The starting design is a 65-residue minibinder that lays its second helix and second strand against the target, a DUF5655 domain-containing protein from the Terrabacteria group.

Target sequence: MERRDDELERFFARDPLMLPIYRVLEDRILEEIGADVLIRVQETQITFSDRRVFGCASLPIRRKRDWPRHCLMVTFGLAHRVDAPRIAVATEPYPNRWTHHVLVERPDEIDDELMAWMREAHAFALSKGGAGRPSA

Starting binder sequence: MKKIKVSREEFKKEAKNDFIYDVLLDEADEAKENGKKKIIFSFEMRGEIIKMEIEDGEYFIYRNE

Folding the sequences together gives this model.
Amino acid sequence: MERRDDELERFFARDPLMLPIYRVLEDRILEEIGADVLIRVQETQITFSDRRVFGCASLPIRRKRDWPRHCLMVTFGLAHRVDAPRIAVATEPYPNRWTHHVLVERPDEIDDELMAWMREAHAFALSKGGAGRPSA
Amino acid sequence: MKKIKVSREEFKKEAKNDFIYDVLLDEADEAKENGKKKIIFSFEMRGEIIKMEIEDGEYFIYRNE
């Protein structure tokens, strides 16, 4: 717990107001998806995995002109493209593997819609079969 | 297009996004488990086509120069 807090403070040093928003996301992931979801604080993203990576949180490094100055980027992978107004960017790096980015500015935007997408991403990752990538 | 062998670090930078990089590695591991030696990735980002490859544990990018 204390070591995670130090990692999160360092990760969010350049935009500290996003840390409380991230904590809402993390709490909902652990409560609603699974307490055994592995969370790794890396250099550019905080990664969520259950044998396989299914999502992450990050601070945008390069933003488009119309993006908020201060936002948390929440990322998730699905087998299909989601066509919703909240999806800021969607990319298909491999057939039937869609990466989606949502920009969150306030804690209440960690809502049931976003969590439904995160749950679906988790189920998709588990459905891929095989050994998956080891955590760490 | 030119196929260029690169380091893992250069391959990661070419993906432009660390989550996409994780996805590419994930797909490569699954392909290897299914007996495939080569996997090719192609996607568009900011109007640019990014094409990359993993073959027998080696990393490649494609340049159109």

All structures and binding effects described here are computed predictions, and none has been measured.

On the binder's helix, Phe19 sits in a pocket that includes target Val53, Phe54 and Phe76, while Asp26, Glu27, Asp29 and Glu30 face a basic patch of target Arg52, Arg97, Lys128 and Arg133. On the strand, Ile39, Phe41 and Phe43 cover target Thr91, Pro93 and Tyr94. Each variant alters the binder and is compared with the baseline, the best design so far.

Changing glutamate 33 to tryptophan and phenylalanine 43 to aspartate is predicted to impair binding severely. Glu33 only grazes the target, whereas Phe43 rests on target Thr91 and Pro93. The variant has no reliable pose. A charge on that largely nonpolar surface may be costly, though the tryptophan could also contribute.

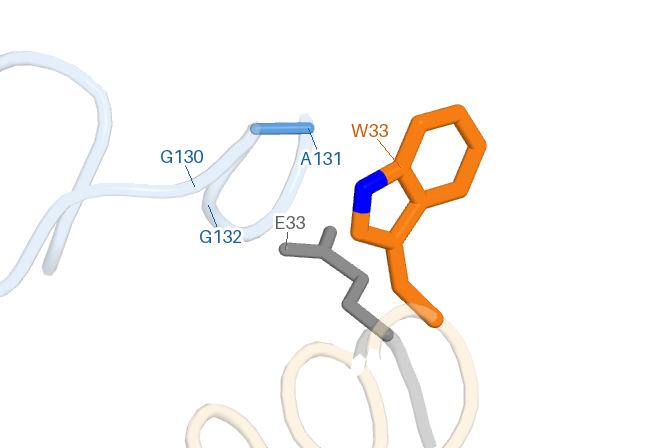
Glutamate 33 to tryptophan, overlaid on the baseline pose near target Gly130, Ala131 and Gly132, with the old side chain gray, the new one orange and target residues blue. Here and below, any dashes link polar atoms that lie close in one sampled model; the text counts only contacts that most of the models share.

For leucine 24 to valine with phenylalanine 43 to valine, the predicted effect is strongly negative. Both original residues meet target Pro93, Leu24 only lightly. No convincing complex emerges, suggesting that shorter side chains may not cover this surface even when they are hydrophobic.

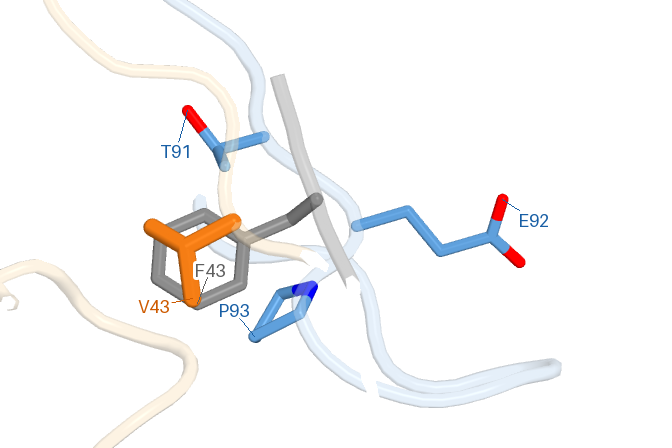
Phenylalanine 43 to valine, overlaid on the baseline pose beside target Thr91, Glu92 and Pro93.

Substituting glutamate 30 to aspartate and arginine 46 to proline is predicted to improve binding. Asp30 keeps the salt bridge to target Lys128 and adds one to Arg52. Pro46 makes no steady contact but removes a positive charge beside target Arg62. Either electrostatic change could explain the gain, and both substitutions enter the baseline.

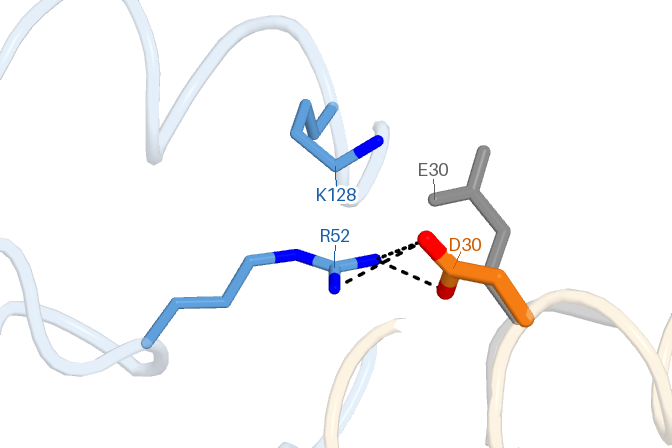
Glutamate 30 to aspartate, with target Arg52 and Lys128.

Isoleucine 39 to tyrosine, paired with serine 42 to glutamate, has a large negative predicted effect. Ile39 lies against target Tyr94, and Ser42 brushes target Glu92 and Pro93. Added bulk or charge repulsion could be responsible, but the variant cannot be placed confidently.

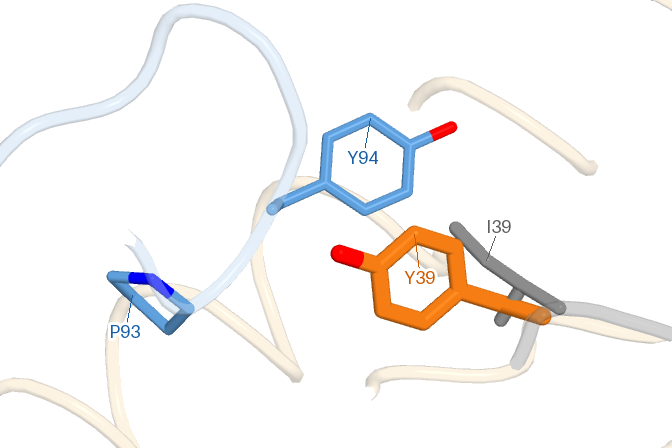
Isoleucine 39 to tyrosine, overlaid on the baseline pose beside target Pro93 and Tyr94.

Together, phenylalanine 41 to proline and phenylalanine 43 to histidine are predicted to impair binding greatly. The original rings cover target Tyr94, Thr91 and Pro93, and without them the pose is uncertain. Proline tends to disrupt strands and histidine is more polar, so either may spoil this packing.

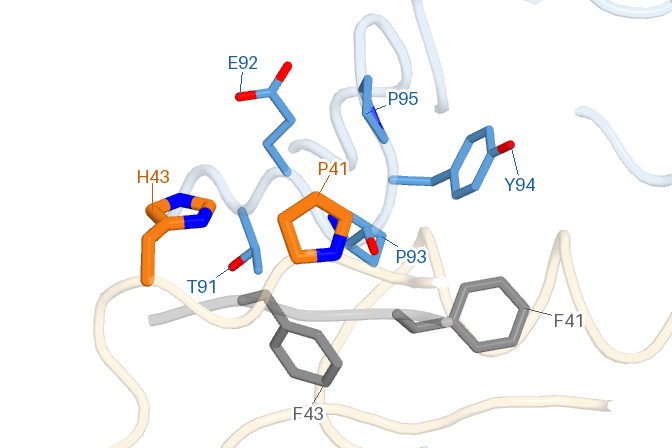
Phenylalanine 41 to proline and phenylalanine 43 to histidine, overlaid on the baseline pose along target Thr91 to Pro95.

The predicted effect of phenylalanine 19 to tyrosine with aspartate 26 to asparagine is sharply negative. Phe19 fills the target pocket, and Asp26 forms salt bridges with target Arg52 and Arg97. No dependable pose results, and burying a hydroxyl and removing a charge are both plausible causes.

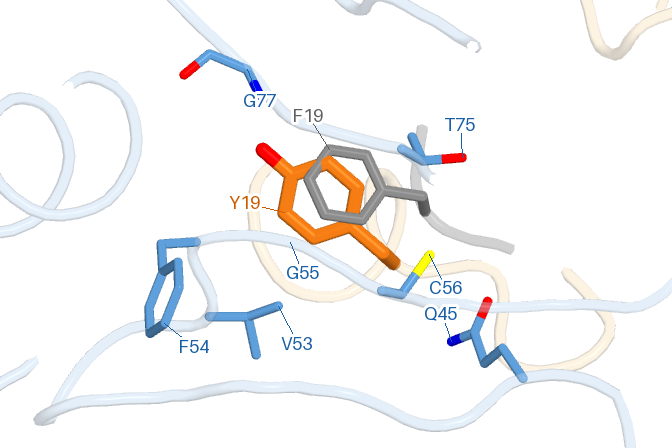
Phenylalanine 19 to tyrosine, among target Gln45, Val53, Phe54, Cys56 and Thr75.

A variant carrying aspartate 18 to asparagine and phenylalanine 41 to leucine is predicted to impair binding markedly. In the baseline, Asp18 hydrogen-bonds to target Thr44 and Phe41 leans on target Tyr94. Even these conservative substitutions leave the binder's placement unresolved, perhaps because one of those contacts needs a precise fit.

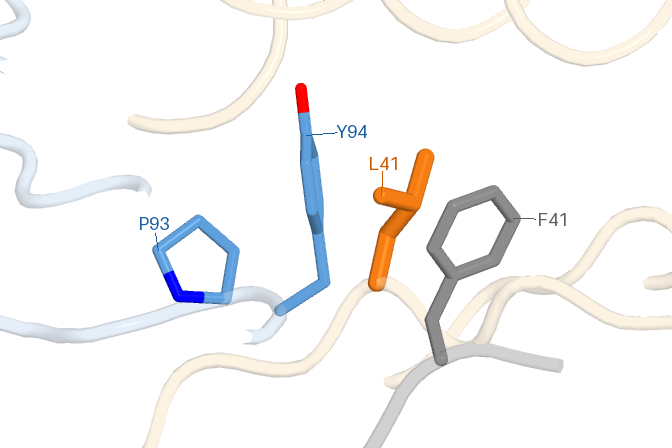
Phenylalanine 41 to leucine, with target Pro93 and Tyr94.

With arginine 8 to lysine and glutamate 33 to aspartate, the predicted effect is positive. Each keeps its charge, and neither position touches the target steadily before or after, so the contacts do not explain the gain. Both substitutions are carried forward.

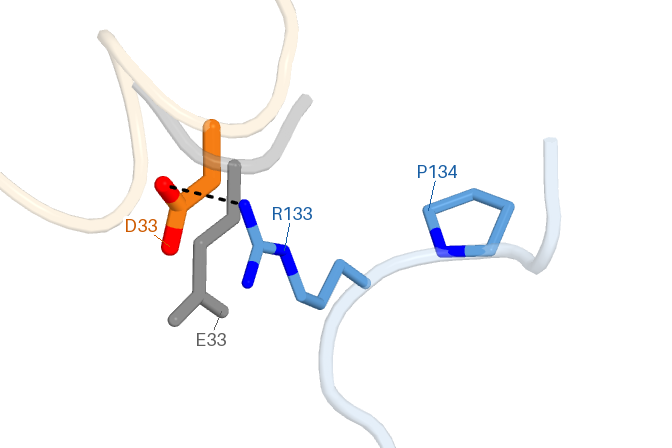
Glutamate 33 to aspartate, with target Arg133 and Pro134.

Combining leucine 24 to methionine with isoleucine 39 to tyrosine is predicted to impair binding severely. Leu24 skims target Pro93 and Ile39 meets target Tyr94, but the variant has no trustworthy pose. Tyr39 has now fared badly with different partners, which suggests crowding without isolating it.

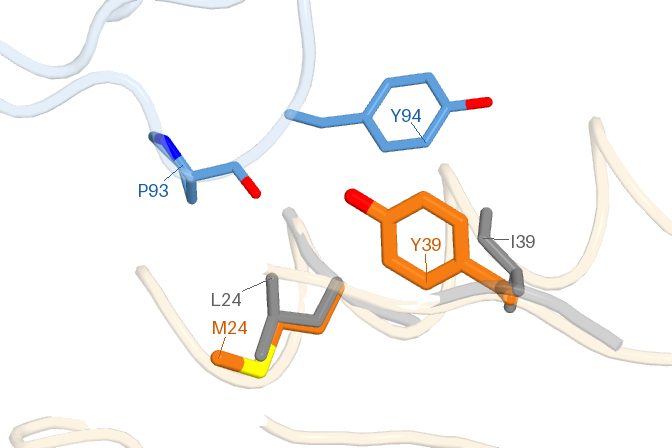
Leucine 24 to methionine and isoleucine 39 to tyrosine, overlaid on the baseline pose near target Pro93 and Tyr94.

Methionine 45 to tyrosine, on its own, has a large positive predicted effect. Met45 scarcely reaches target Thr91, whereas Tyr45 lies against target Val89 and His101 and hydrogen-bonds to the histidine. A ring tipped with a hydroxyl appears to suit this partly polar site. Binder Lys16 also gains packing with target Arg62. Binder Glu44 gains a backbone hydrogen bond to target Thr91, which loses its packing with binder Ile20 and Phe43. This variant becomes the baseline.

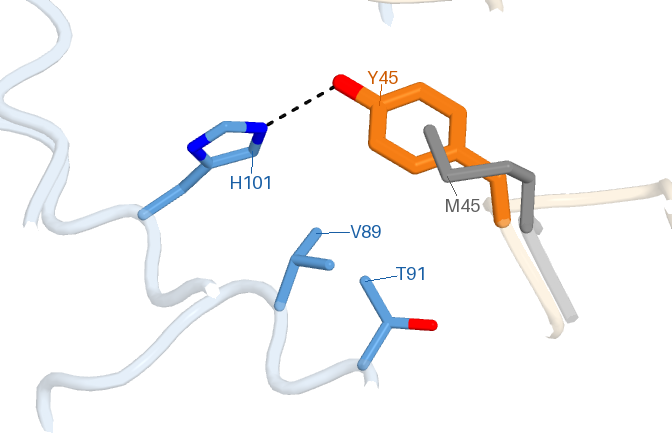
Methionine 45 to tyrosine, with target Val89, Thr91 and His101.

Changing tyrosine 21 to isoleucine and leucine 25 to glutamate is predicted to impair binding greatly. Their respective contacts with target Ala136 and Arg133 disappear, as does the packing of binder Asp26 against target Arg97. Glu25 forms no steady salt bridge, so nonpolar contact with the arginine may be more useful here.

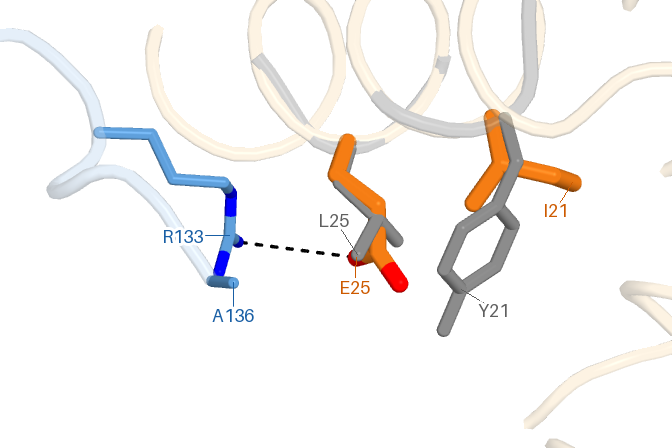
Tyrosine 21 to isoleucine and leucine 25 to glutamate, with target Arg133 and Ala136.

For aspartate 22 to tyrosine with valine 23 to phenylalanine, the predicted effect is strongly negative. Position 22 trades hydrogen bonds with target Gln45 and the Ala136 backbone for one with Gln42, plus new packing. Phe23 reaches beyond target Arg97 to residues including Trp98 and Phe124. Contacts shift elsewhere too, with binder Ile20 moving from target Pro93 to His101. The larger rings may add contact at the expense of the overall fit.

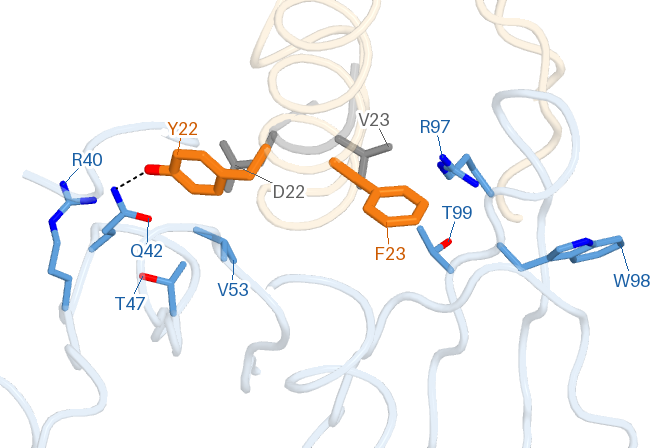
Aspartate 22 to tyrosine and valine 23 to phenylalanine, among target Gln42, Thr47, Val53, Arg97 and Trp98.

Asparagine 17 to glutamine plus glutamate 27 to glutamine is predicted to impair binding substantially. Asn17 has only glancing contacts, but Glu27 forms salt bridges with target Arg97 and Lys128. Losing that charge seems the likelier cause, although the variant offers no reliable pose to inspect.

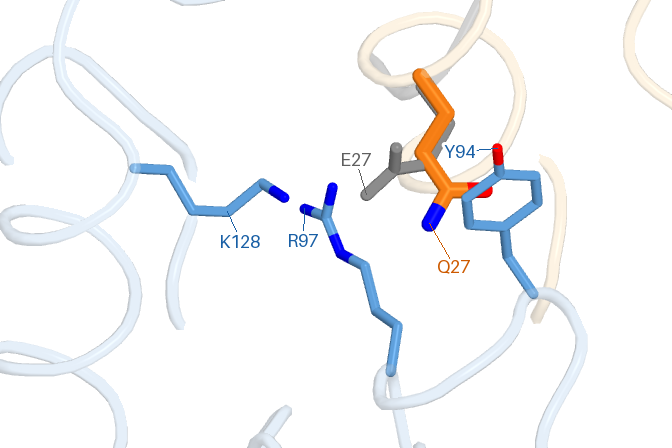
Glutamate 27 to glutamine, overlaid on the baseline pose with target Tyr94, Arg97 and Lys128.

Aspartate 29 to arginine is predicted to leave binding about the same. The salt bridge to target Arg133 goes, along with the backbone hydrogen bond between binder Lys16 and target Arg62, so both appear dispensable. The baseline keeps Asp29.

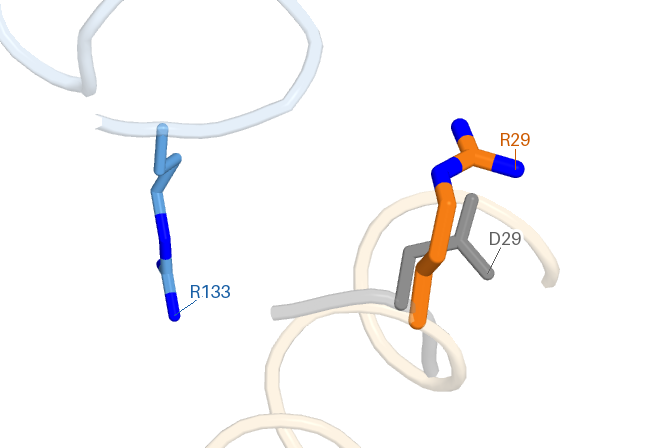
Aspartate 29 to arginine, with target Arg133.

The predicted effect of isoleucine 20 to glutamine with phenylalanine 43 to asparagine is heavily negative. Both original side chains rest on target Pro93. The binder now adopts a different pose, with Gln20 hydrogen-bonding to target Ser58 and the Leu59 backbone and Asn43 hardly engaged. Nonpolar contact around that proline probably helps hold the original orientation.

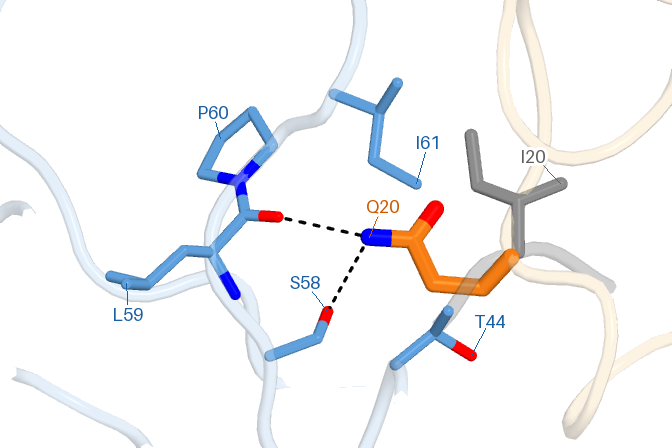
Isoleucine 20 to glutamine, with the baseline binder overlaid on the new pose near target Thr44, Ser58, Leu59 and Ile61.

Substituting tyrosine 21 to arginine and phenylalanine 43 to proline is predicted to impair binding severely. The rings that meet target Ala136 and Pro93 are gone, and no clear pose remains. The new proline may also distort the binder's strand.

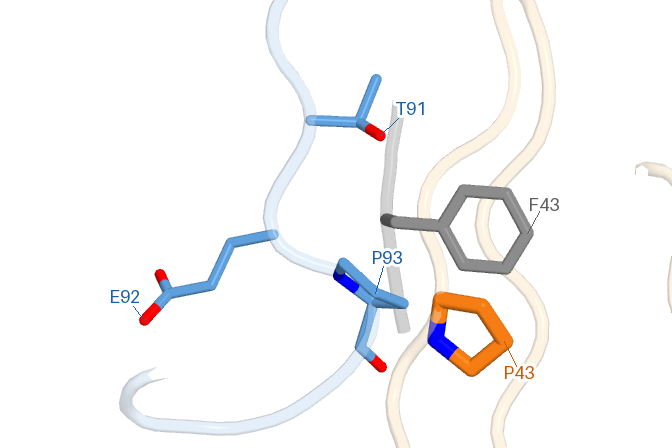
Phenylalanine 43 to proline, with target Thr91, Glu92 and Pro93.

Lysine 16 to glutamate has a large negative predicted effect. Lys16 makes a backbone hydrogen bond with target Arg62 despite their like charges. Glu16 forms a salt bridge instead, while binder Asp26 loses its packing against target Arg97. The new pairing looks favorable, so the contacts do not readily explain so large a loss.

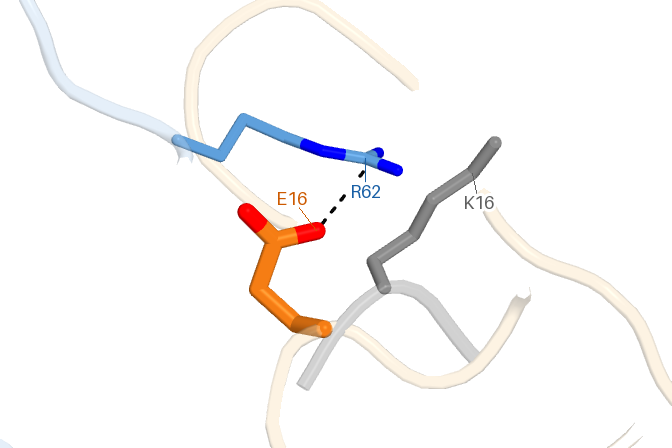
Lysine 16 to glutamate, with target Arg62.

The best design overall combines arginine 8 to lysine, glutamate 30 to aspartate, glutamate 33 to aspartate, methionine 45 to tyrosine and arginine 46 to proline. Its interface is modelled confidently, and it is predicted to bind far better than the starting design.

Final binder sequence: MKKIKVSKEEFKKEAKNDFIYDVLLDEADDAKDNGKKKIIFSFEYPGEIIKMEIEDGEYFIYRNE

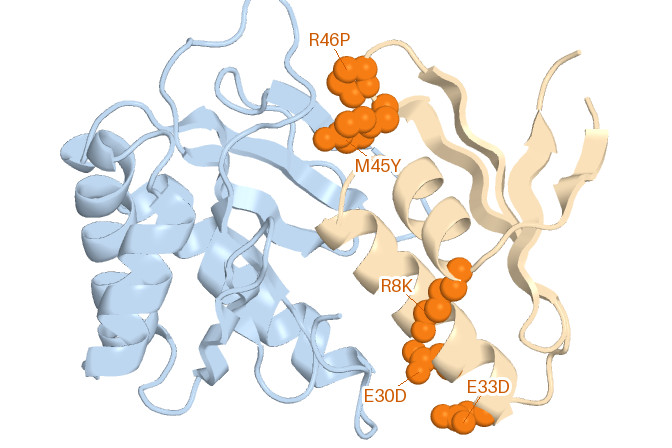
The final complex, with the target pale blue, the binder pale orange and side chains that differ from the start as orange spheres.

Against this target, the predictions favor a binder with nonpolar packing beside an acidic helix face. Binder Phe19 fills the pocket, while Ile20, Ile39, Phe41 and Phe43 cover target Pro93 and Tyr94. Binder Tyr45, the only gain isolated to one substitution, supplies a ring and a hydrogen bond at target His101. Acids at binder positions 26, 27 and 30 meet the basic patch, Asp18 and Asp22 provide hydrogen bonds, and Tyr21 and Leu25 add packing.

The predictions disfavor smaller or polar residues at binder positions 41 and 43, polar ones at 19 and 20, aromatic bulk at 22, 23 and 39, and neutral amides at 18, 26 and 27, though all of this rests on paired substitutions. They also favor lysine over glutamate at position 16, even though glutamate adds a salt bridge.